Antibody side chains at the surface of a DUF3572 protein

The site on this DUF3572 domain-containing protein from Hyphomicrobiales posed a mixed chemical problem. Nonpolar and small polar side chains lined its helices, alongside an acidic patch and scattered arginines. A binder covering such a surface has to fit its shape and compensate any charges it shields from water.

Target sequence: MRSSKPLSTQQAAREVSLGALSYLAVDPERIGPFLAESGLSPADLRGAIGSSAFHVALLDYMINRQDLLVAYADEAEIEPGHVVAAREILAHADIGEE

Starting antibody Fv: VH: QVQLQESGPGLVKPSETLSLTCTVSGFKVSRRDRHWVRQAPGKGLEWLGVIHKDGSTYYNTPFTSRLTISVDTSKNQFSLKLSSVTAADTAVYYCAREAVAYFDHWGQGTLVTVSS VL: EIVLTQSPDFQSVTPKEKVTITCRASQVSNYLLHWYQQKPDQSPKLLIKHDPIPESGIPSRFSGSGSGTDFTLTINSLEAEDAATYYCQQSGPNTVTFGQGTKLEIK

Here is the predicted structure of the unmutated complex.
């Protein structure tokens, strides 16, 4: 195990998603296609990080691009399946559990 | 347990080359981006440069002509050389490990004094 | 190039007070902000990563917030051990920027 139970809580899932965002953001070749596809500006990203819906969309973007998913998971020292689990946790939280 | 430790001479003469090594344990040096940061006495943190996982290097603009960062994966170490030093290069030098865009582990720091 | 400007440079503070430190980026970006604490003669210690996420083991009295170019570190009930210098940080692909630091002293 590279990390202890990071996907058992909403907080741990949010941390996985914020890490993924940061992984994209620090490289123009990573963040550019995401911004283009989502129609977001850099300013929009900062305002959107409080929304579970944004994080679900971000993780879906990563999951649908296996090279990004595997690279991020390796950098974060987690299993790629933990990213999928984080997405599921955050998607269920959208129904107002917060 | 992740640890980083700086080593090297604490005193360097003006115009010579400052040379430091960071020895790491608890992770493979090639698996993370690695940085050097310094802090002059009583001053703030100043980023010097990075060596990326793929071996590419980038240096803060004032240091582009004087700084070299390198890695020795067989020894699990990375190093800094800063040429043509002056008293302005007197500082505590830190090595640090990047997680995703932030530094999760730092060495203890080593003071290097540039003096005749 | 993004410059991070902290405010104030120095603040004398009383235990139990709420303390705020600001960090202002010179332009909007997609980079996330991080906060470090540095006590005298020690290395920096990560407090907040990917604002507002606290690092593991960080006391709950520390919190981060921010919007656009303006970011704040808050200490809700200051303790004597919190006397230190605080730095904000952002990273681009080939650059790292630190704020100039904010020193808190107990008064």
């Amino acid at each position: 195990m590279r990390s202890s139970k990071p996907l058992s809580t909403q907080q741990a899932a949010r941390e996985v998603s914020l890490g993924a965002l940061s992984y994209l953001a620090v490289d123009p070749e990573r963040i550019g296609p995401f911004l283009a596809e989502s129609g977001l500006s850099p300013a929009d990203l900062r305002g959107a990080i409080g929304s579970s819906a944004f994080h679900v969309a971000l993780l879906d973007y990563m999951i649908n691009r296996q090279d990004l998913l595997v690279a991020y998971a390796d950098e974060a020292e987690i299993e790629p399946g933990h990213v999928v689990a984080a997405r599921e946790i955050l998607a269920h939280a959208d129904i107002g559990e917060e | 347990q992740v640890q980083l430790q700086e080593s090297g001479p604490g005193l360097v003469k003006p115009s010579e080359t400052l040379s430091l090594t960071c020895t790491v344990s608890g992770f493979k040096v090639s698996r993370r981006d690695r940085h050097w940061v310094r802090q002059a006495p009583g001053k703030g943190l100043e980023w010097l440069g990075v060596i990326h996982k793929d071996g590419s290097t980038y240096y803060n603009t004032p240091f582009t002509s004087r700084l070299t960062i390198s890695v020795d994966t067989s020894k699990n170490q990375f190093s800094l050389k800063l040429s043509s030093v002056t008293a302005a290069d007197t500082a505590v030098y830190y090595c640090a490990r990047e997680a995703v865009a932030y530094f999760d582990h730092w060495g203890q720091g080593t003071l290097v004094t540039v003096s005749s | 190039e993004i410059v991070l400007t902290q405010s104030p440079d120095f603040q004398s503070v009383t235990p139990k007070e709420k303390v705020t430190i600001t960090c202002r980026a010179s332009q909007v970006s997609n980079y996330l902000l991080h906060w470090y604490q540095q006590k005298p003669d020690q290395s920096p210690k990560l407090l907040i990563k990917h604002d507002p996420i606290p690092e593991s083991g960080i006391p709950s009295r520390f919190s981060g917030s921010g919007s656009g170019t303006d970011f704040t570190l808050t200490i809700n009930s200051l303790e004597a051990e919190d006397a230190a210098t605080y730095y904000c940080q952002q990273s681009g692909p080939n650059t790292v920027t630190f704020g100039q630091g904010t020193k808190l002293e107990i008064k």

All structures and outcomes were computed, and none was confirmed by experiment. Binder residues are marked HC (heavy chain) or LC (light chain), and unmarked residues belong to the target. Numbering is sequential along each chain. Each candidate was made from the best design so far, the incumbent, and compared with it.

1. Modeling suggested that, upon HC V100S, the binder lost affinity for the target. In CDR-H3, HC Val100 had rested against Ser22, Tyr23 and Glu75. The serine candidate could not be placed reliably, so its contacts were unknown, but a smaller, polar side chain plausibly gave up useful packing.

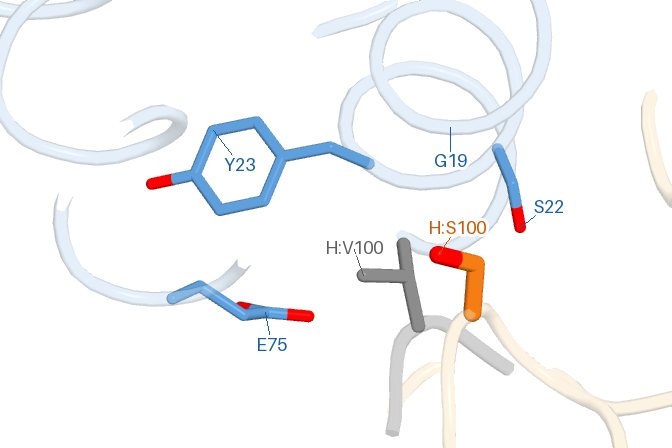
HC V100S is shown with the old side chain in gray, the new one in orange, and target Gly19, Ser22, Tyr23 and Glu75 in blue. Only one of the repeated predictions is pictured each time, with dashes for its possible hydrogen bonds; some don't hold up in repeat predictions, and the text doesn't count them.

2. All told, the HC A99H candidate was predicted to bind far more strongly, and it became the incumbent. HC Ala99 in CDR-H3 had only grazed Glu75. Histidine packed against Ala76, while neighbouring HC Val100 gained contact with Gly19. The ring probably filled space that a methyl group could not reach.

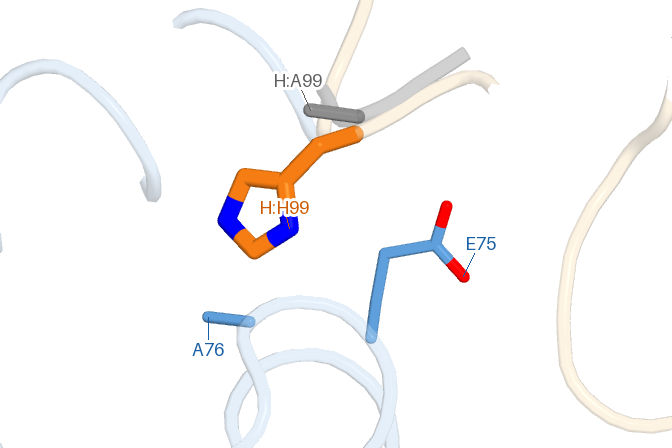
HC A99H is shown with target Glu75 and Ala76.

3. After HC R32S, the binder showed a predicted loss in affinity relative to the incumbent. HC Arg32 in CDR-H1 had hydrogen-bonded to the Asp74 backbone, lain against Glu75 and Glu77, and formed a salt bridge with Glu77. Serine made no lasting contact, presumably lacking both the reach and the charge for this acidic patch.

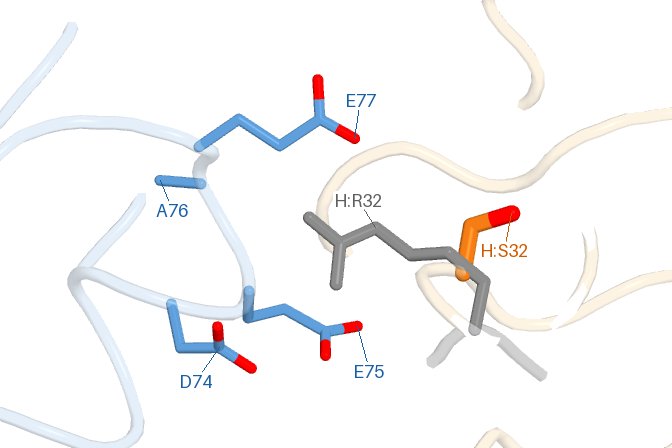
HC R32S is shown with target Asp74 through Glu77.

4. LC V28F was predicted to make a poorer binder than the incumbent. LC Val28 in CDR-L1 had brushed Ala43 and Arg46, whereas phenylalanine settled against Ala43. That firmer contact did not explain the loss.

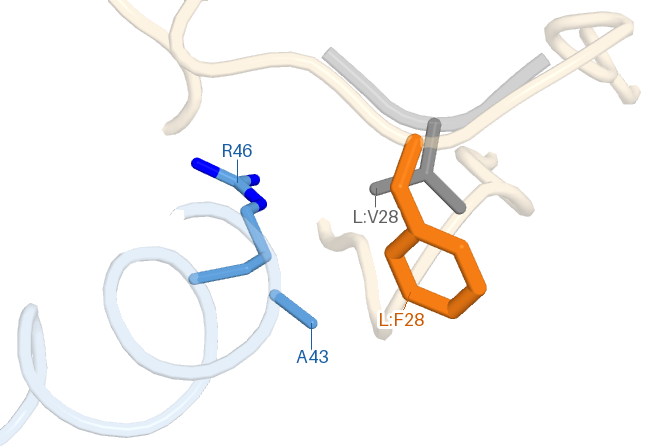
LC V28F is shown with target Ala43 and Arg46.

5. With HC R32Q, the binder's modelled grip on the target loosened. Glutamine hydrogen-bonded to Glu77, and HC Val100 gained contact with Tyr72, but arginine's salt bridge, packing and bond to the Asp74 backbone were gone. A neutral amide apparently replaced only part of what the longer, charged side chain had supplied.

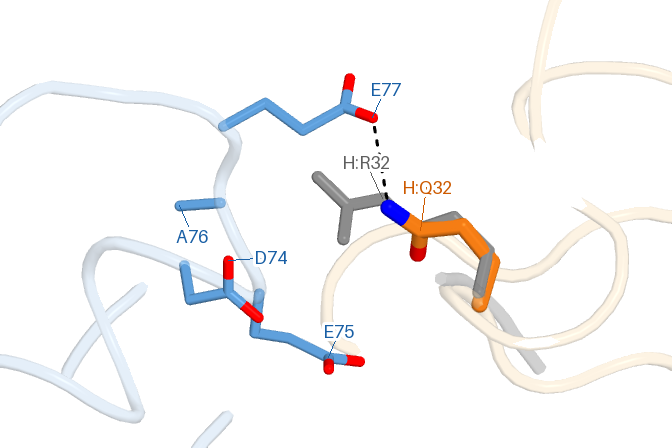
HC R32Q is shown with target Asp74 through Glu77.

6. The model indicated that HC K53G greatly weakened the interface. HC Lys53 in CDR-H2 had formed a salt bridge with Glu75, and glycine kept no consistent contact. Losing the charge pair was the likeliest cause, although glycine may also have made the loop more flexible.

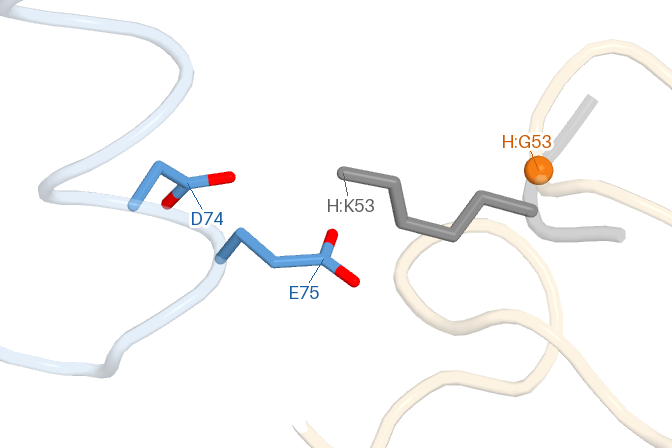
HC K53G is shown with target Asp74 and Glu75.

7. Modeling suggested that HC R32Y cost the binder a great deal of affinity. No dependable structure emerged to compare with arginine's contacts to Asp74, Glu75 and Glu77. Like serine and glutamine, however, tyrosine removed a positive charge facing acidic residues, which may have contributed.

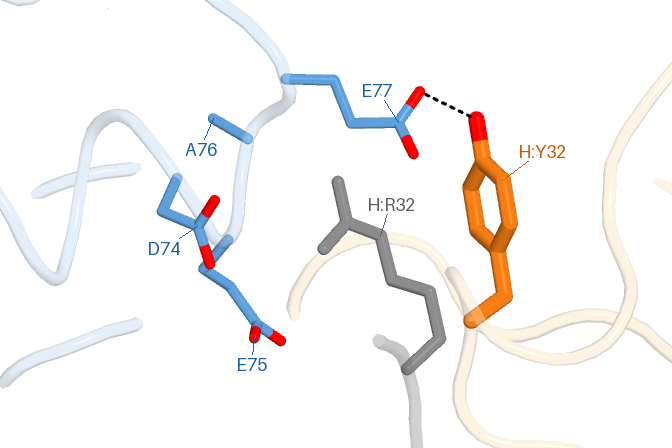
HC R32Y is shown with target Asp74 through Glu77.

8. Overall, the LC H50Q candidate was expected to bind more weakly. LC His50 in CDR-L2 had covered Leu18 and Gly19, while glutamine kept only Leu18. A flat ring may have fitted better over the shallow spot that glycine leaves on a helix.

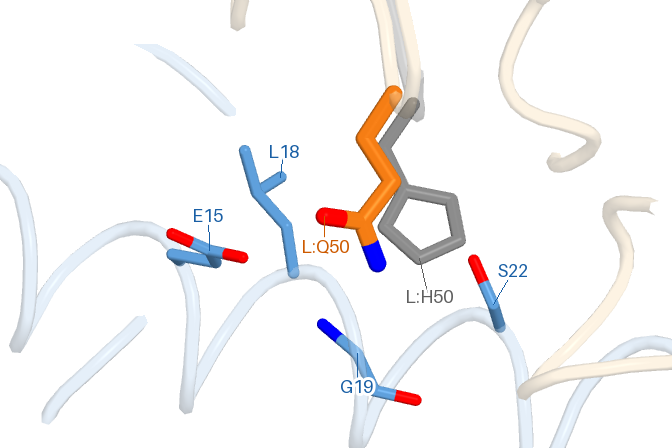
LC H50Q is shown with target Glu15, Leu18, Gly19 and Ser22.

9. After LC P93N, the binder showed a computed gain in affinity and became the incumbent. LC Pro93 in CDR-L3 had leaned on Val26. Asparagine packed against Pro28, and the backbones of LC Asn93 and LC Asn94 hydrogen-bonded to that of Val26. Elsewhere, HC Val100 gained Tyr72, while LC Asn30 lost Pro42, LC Tyr31 lost Val26 and LC Leu32 lost Ser22. Proline restricts the backbone and lacks an amide hydrogen, so its removal plausibly freed the loop to pair with the target.

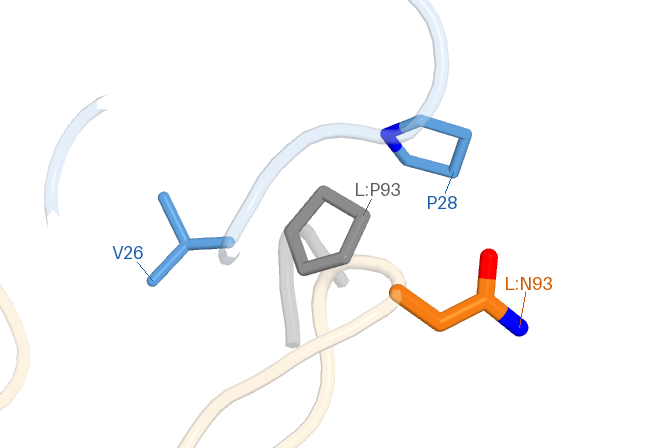
LC P93N is shown with target Val26 and Pro28, the old binder laid onto the new pose.

10. The predicted grip of the LC G92V candidate slackened. Glycine and valine at this CDR-L3 position both merely skimmed Ala25 and Val26, so the contacts offered no explanation. The loop may have needed a backbone shape that a branched residue adopts poorly.

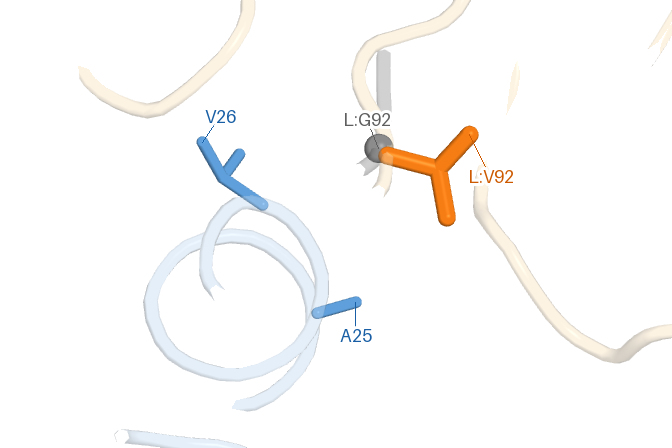
LC G92V is shown with target Ala25 and Val26.

11. According to the model, HC H52K greatly strengthened the interface, and the mutation was carried forward. HC His52 in CDR-H2 had made no persistent contact, and lysine lay near Arg30, a pairing of like charges that could not explain the gain. The benefit may have been indirect, since HC Ala101 and LC His50 now packed against Ser22, and LC Asn94 against Asp27.

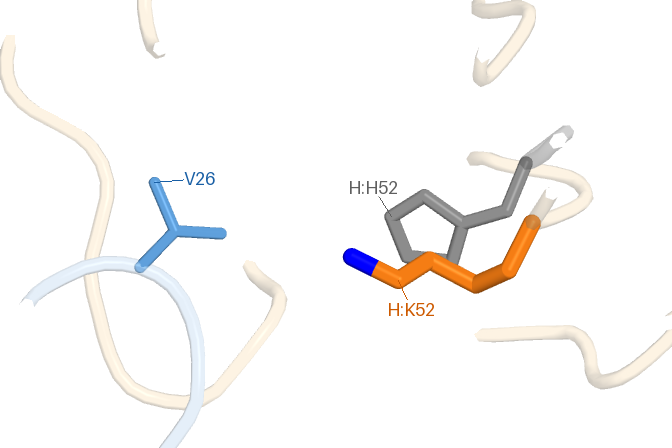
HC H52K is shown with target Val26.

12. Modeling suggested that, upon HC A101L, affinity fell steeply. HC Ala101 in CDR-H3 had sat against Ser22, and the leucine candidate's placement was uncertain. One reading was that the space beside the helix admitted a methyl group but nothing as bulky as leucine.

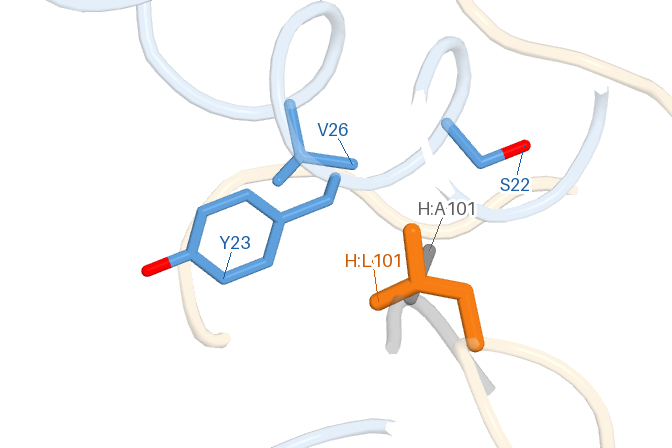
HC A101L is shown with target Ser22, Tyr23 and Val26.

13. All told, the HC H99Y candidate was predicted to bind far more weakly. HC His99 had contacted Ala76 and Glu77. Tyrosine kept Ala76 and hydrogen-bonded to its backbone, but let go of Glu77. HC Arg32 gained packing against Glu77 while losing its contact with Glu75 and its salt bridge and backbone hydrogen bond to Asp74. The larger ring seemed to have won its own bond at the arginine's expense.

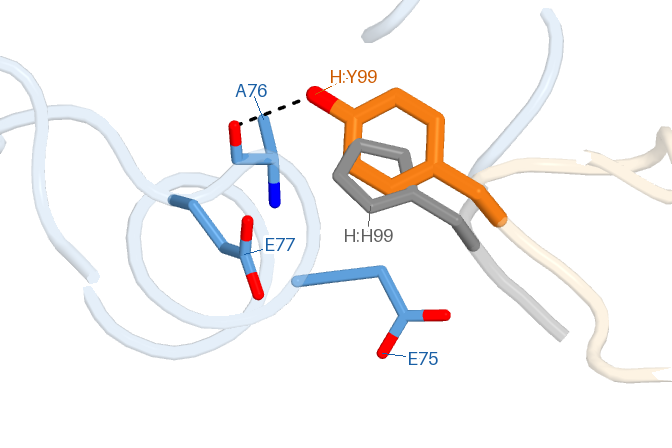
HC H99Y is shown with target Glu75, Ala76 and Glu77.

14. After LC N93M, predicted affinity was about level with that of the incumbent, which kept its asparagine. Methionine preserved the backbone hydrogen bond with Val26 and the packing against Pro28. That such different side chains behaved alike suggested that the backbone mattered most here.

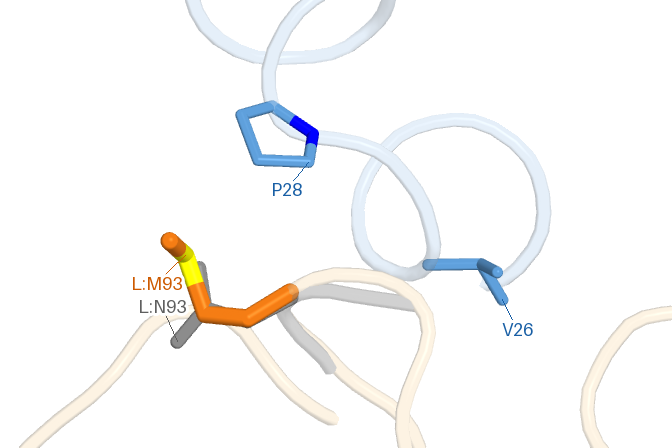
LC N93M is shown with target Val26 and Pro28.

15. HC R32Y, now made on the incumbent carrying LC P93N and HC H52K, gave a poorer predicted binder. Arginine had formed salt bridges with Asp74 and Glu77, bonded to the Asp74 backbone and lain against Glu75. Tyrosine only hydrogen-bonded to Glu77. In addition, HC Val100 lost Tyr72, HC Ala101 lost Ser22 and LC Leu32 lost Leu21. Again, a neutral side chain appeared unable to stand in for arginine.

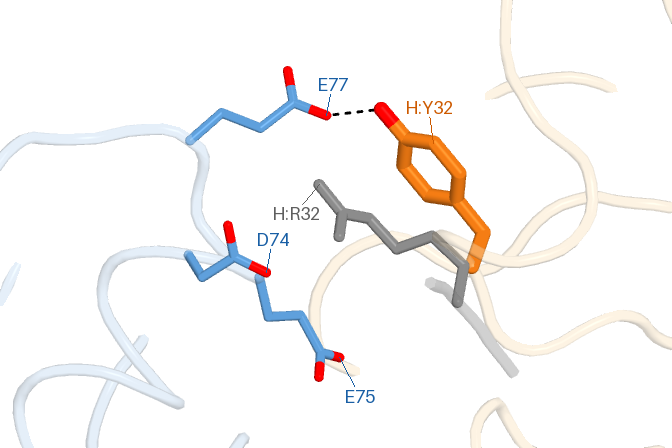
HC R32Y is shown with target Asp74, Glu75 and Glu77.

The best design was candidate 11, which combined HC A99H, LC P93N and HC H52K. Its interface was modelled with confidence, and it was predicted to bind far better than the start.

Final sequence: VH: QVQLQESGPGLVKPSETLSLTCTVSGFKVSRRDRHWVRQAPGKGLEWLGVIKKDGSTYYNTPFTSRLTISVDTSKNQFSLKLSSVTAADTAVYYCAREHVAYFDHWGQGTLVTVSS VL: EIVLTQSPDFQSVTPKEKVTITCRASQVSNYLLHWYQQKPDQSPKLLIKHDPIPESGIPSRFSGSGSGTDFTLTINSLEAEDAATYYCQQSGNNTVTFGQGTKLEIK

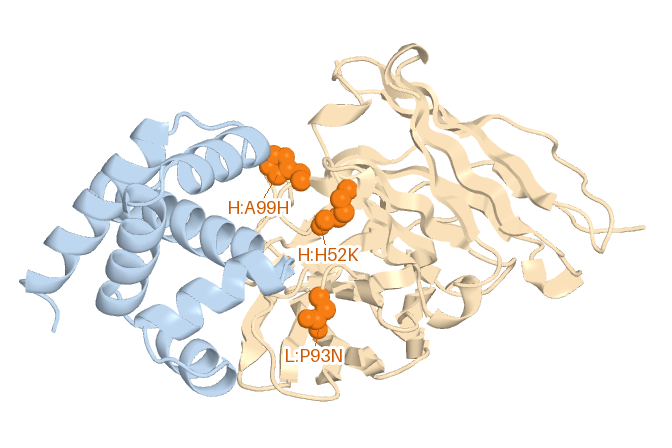
The whole final complex is shown with the target in pale blue, the binder in pale orange, and the side chains that differ from the start as orange spheres.

At the acidic patch, the predictions favored long, positive side chains: HC Arg32 against Asp74 and Glu77, and HC Lys53 against Glu75. HC Arg97 also paired with Glu77, though it was never varied. Lysine was favored at HC position 52 as well, for reasons its own contacts left unclear. Along the helices, the preference was for closely sized packing groups, with HC His99 at Ala76, HC Val100 among Gly19, Tyr23 and Tyr72, HC Ala101 at Ser22, and LC His50 over Leu18 and Gly19. Near Val26, the predictions favored keeping LC Gly92 and a backbone able to hydrogen-bond at LC position 93, where asparagine and methionine served alike. They argued against neutral replacements for HC Arg32 or HC Lys53, serine at HC position 100, glutamine at LC position 50, and more bulk at HC positions 99 and 101 or LC position 28.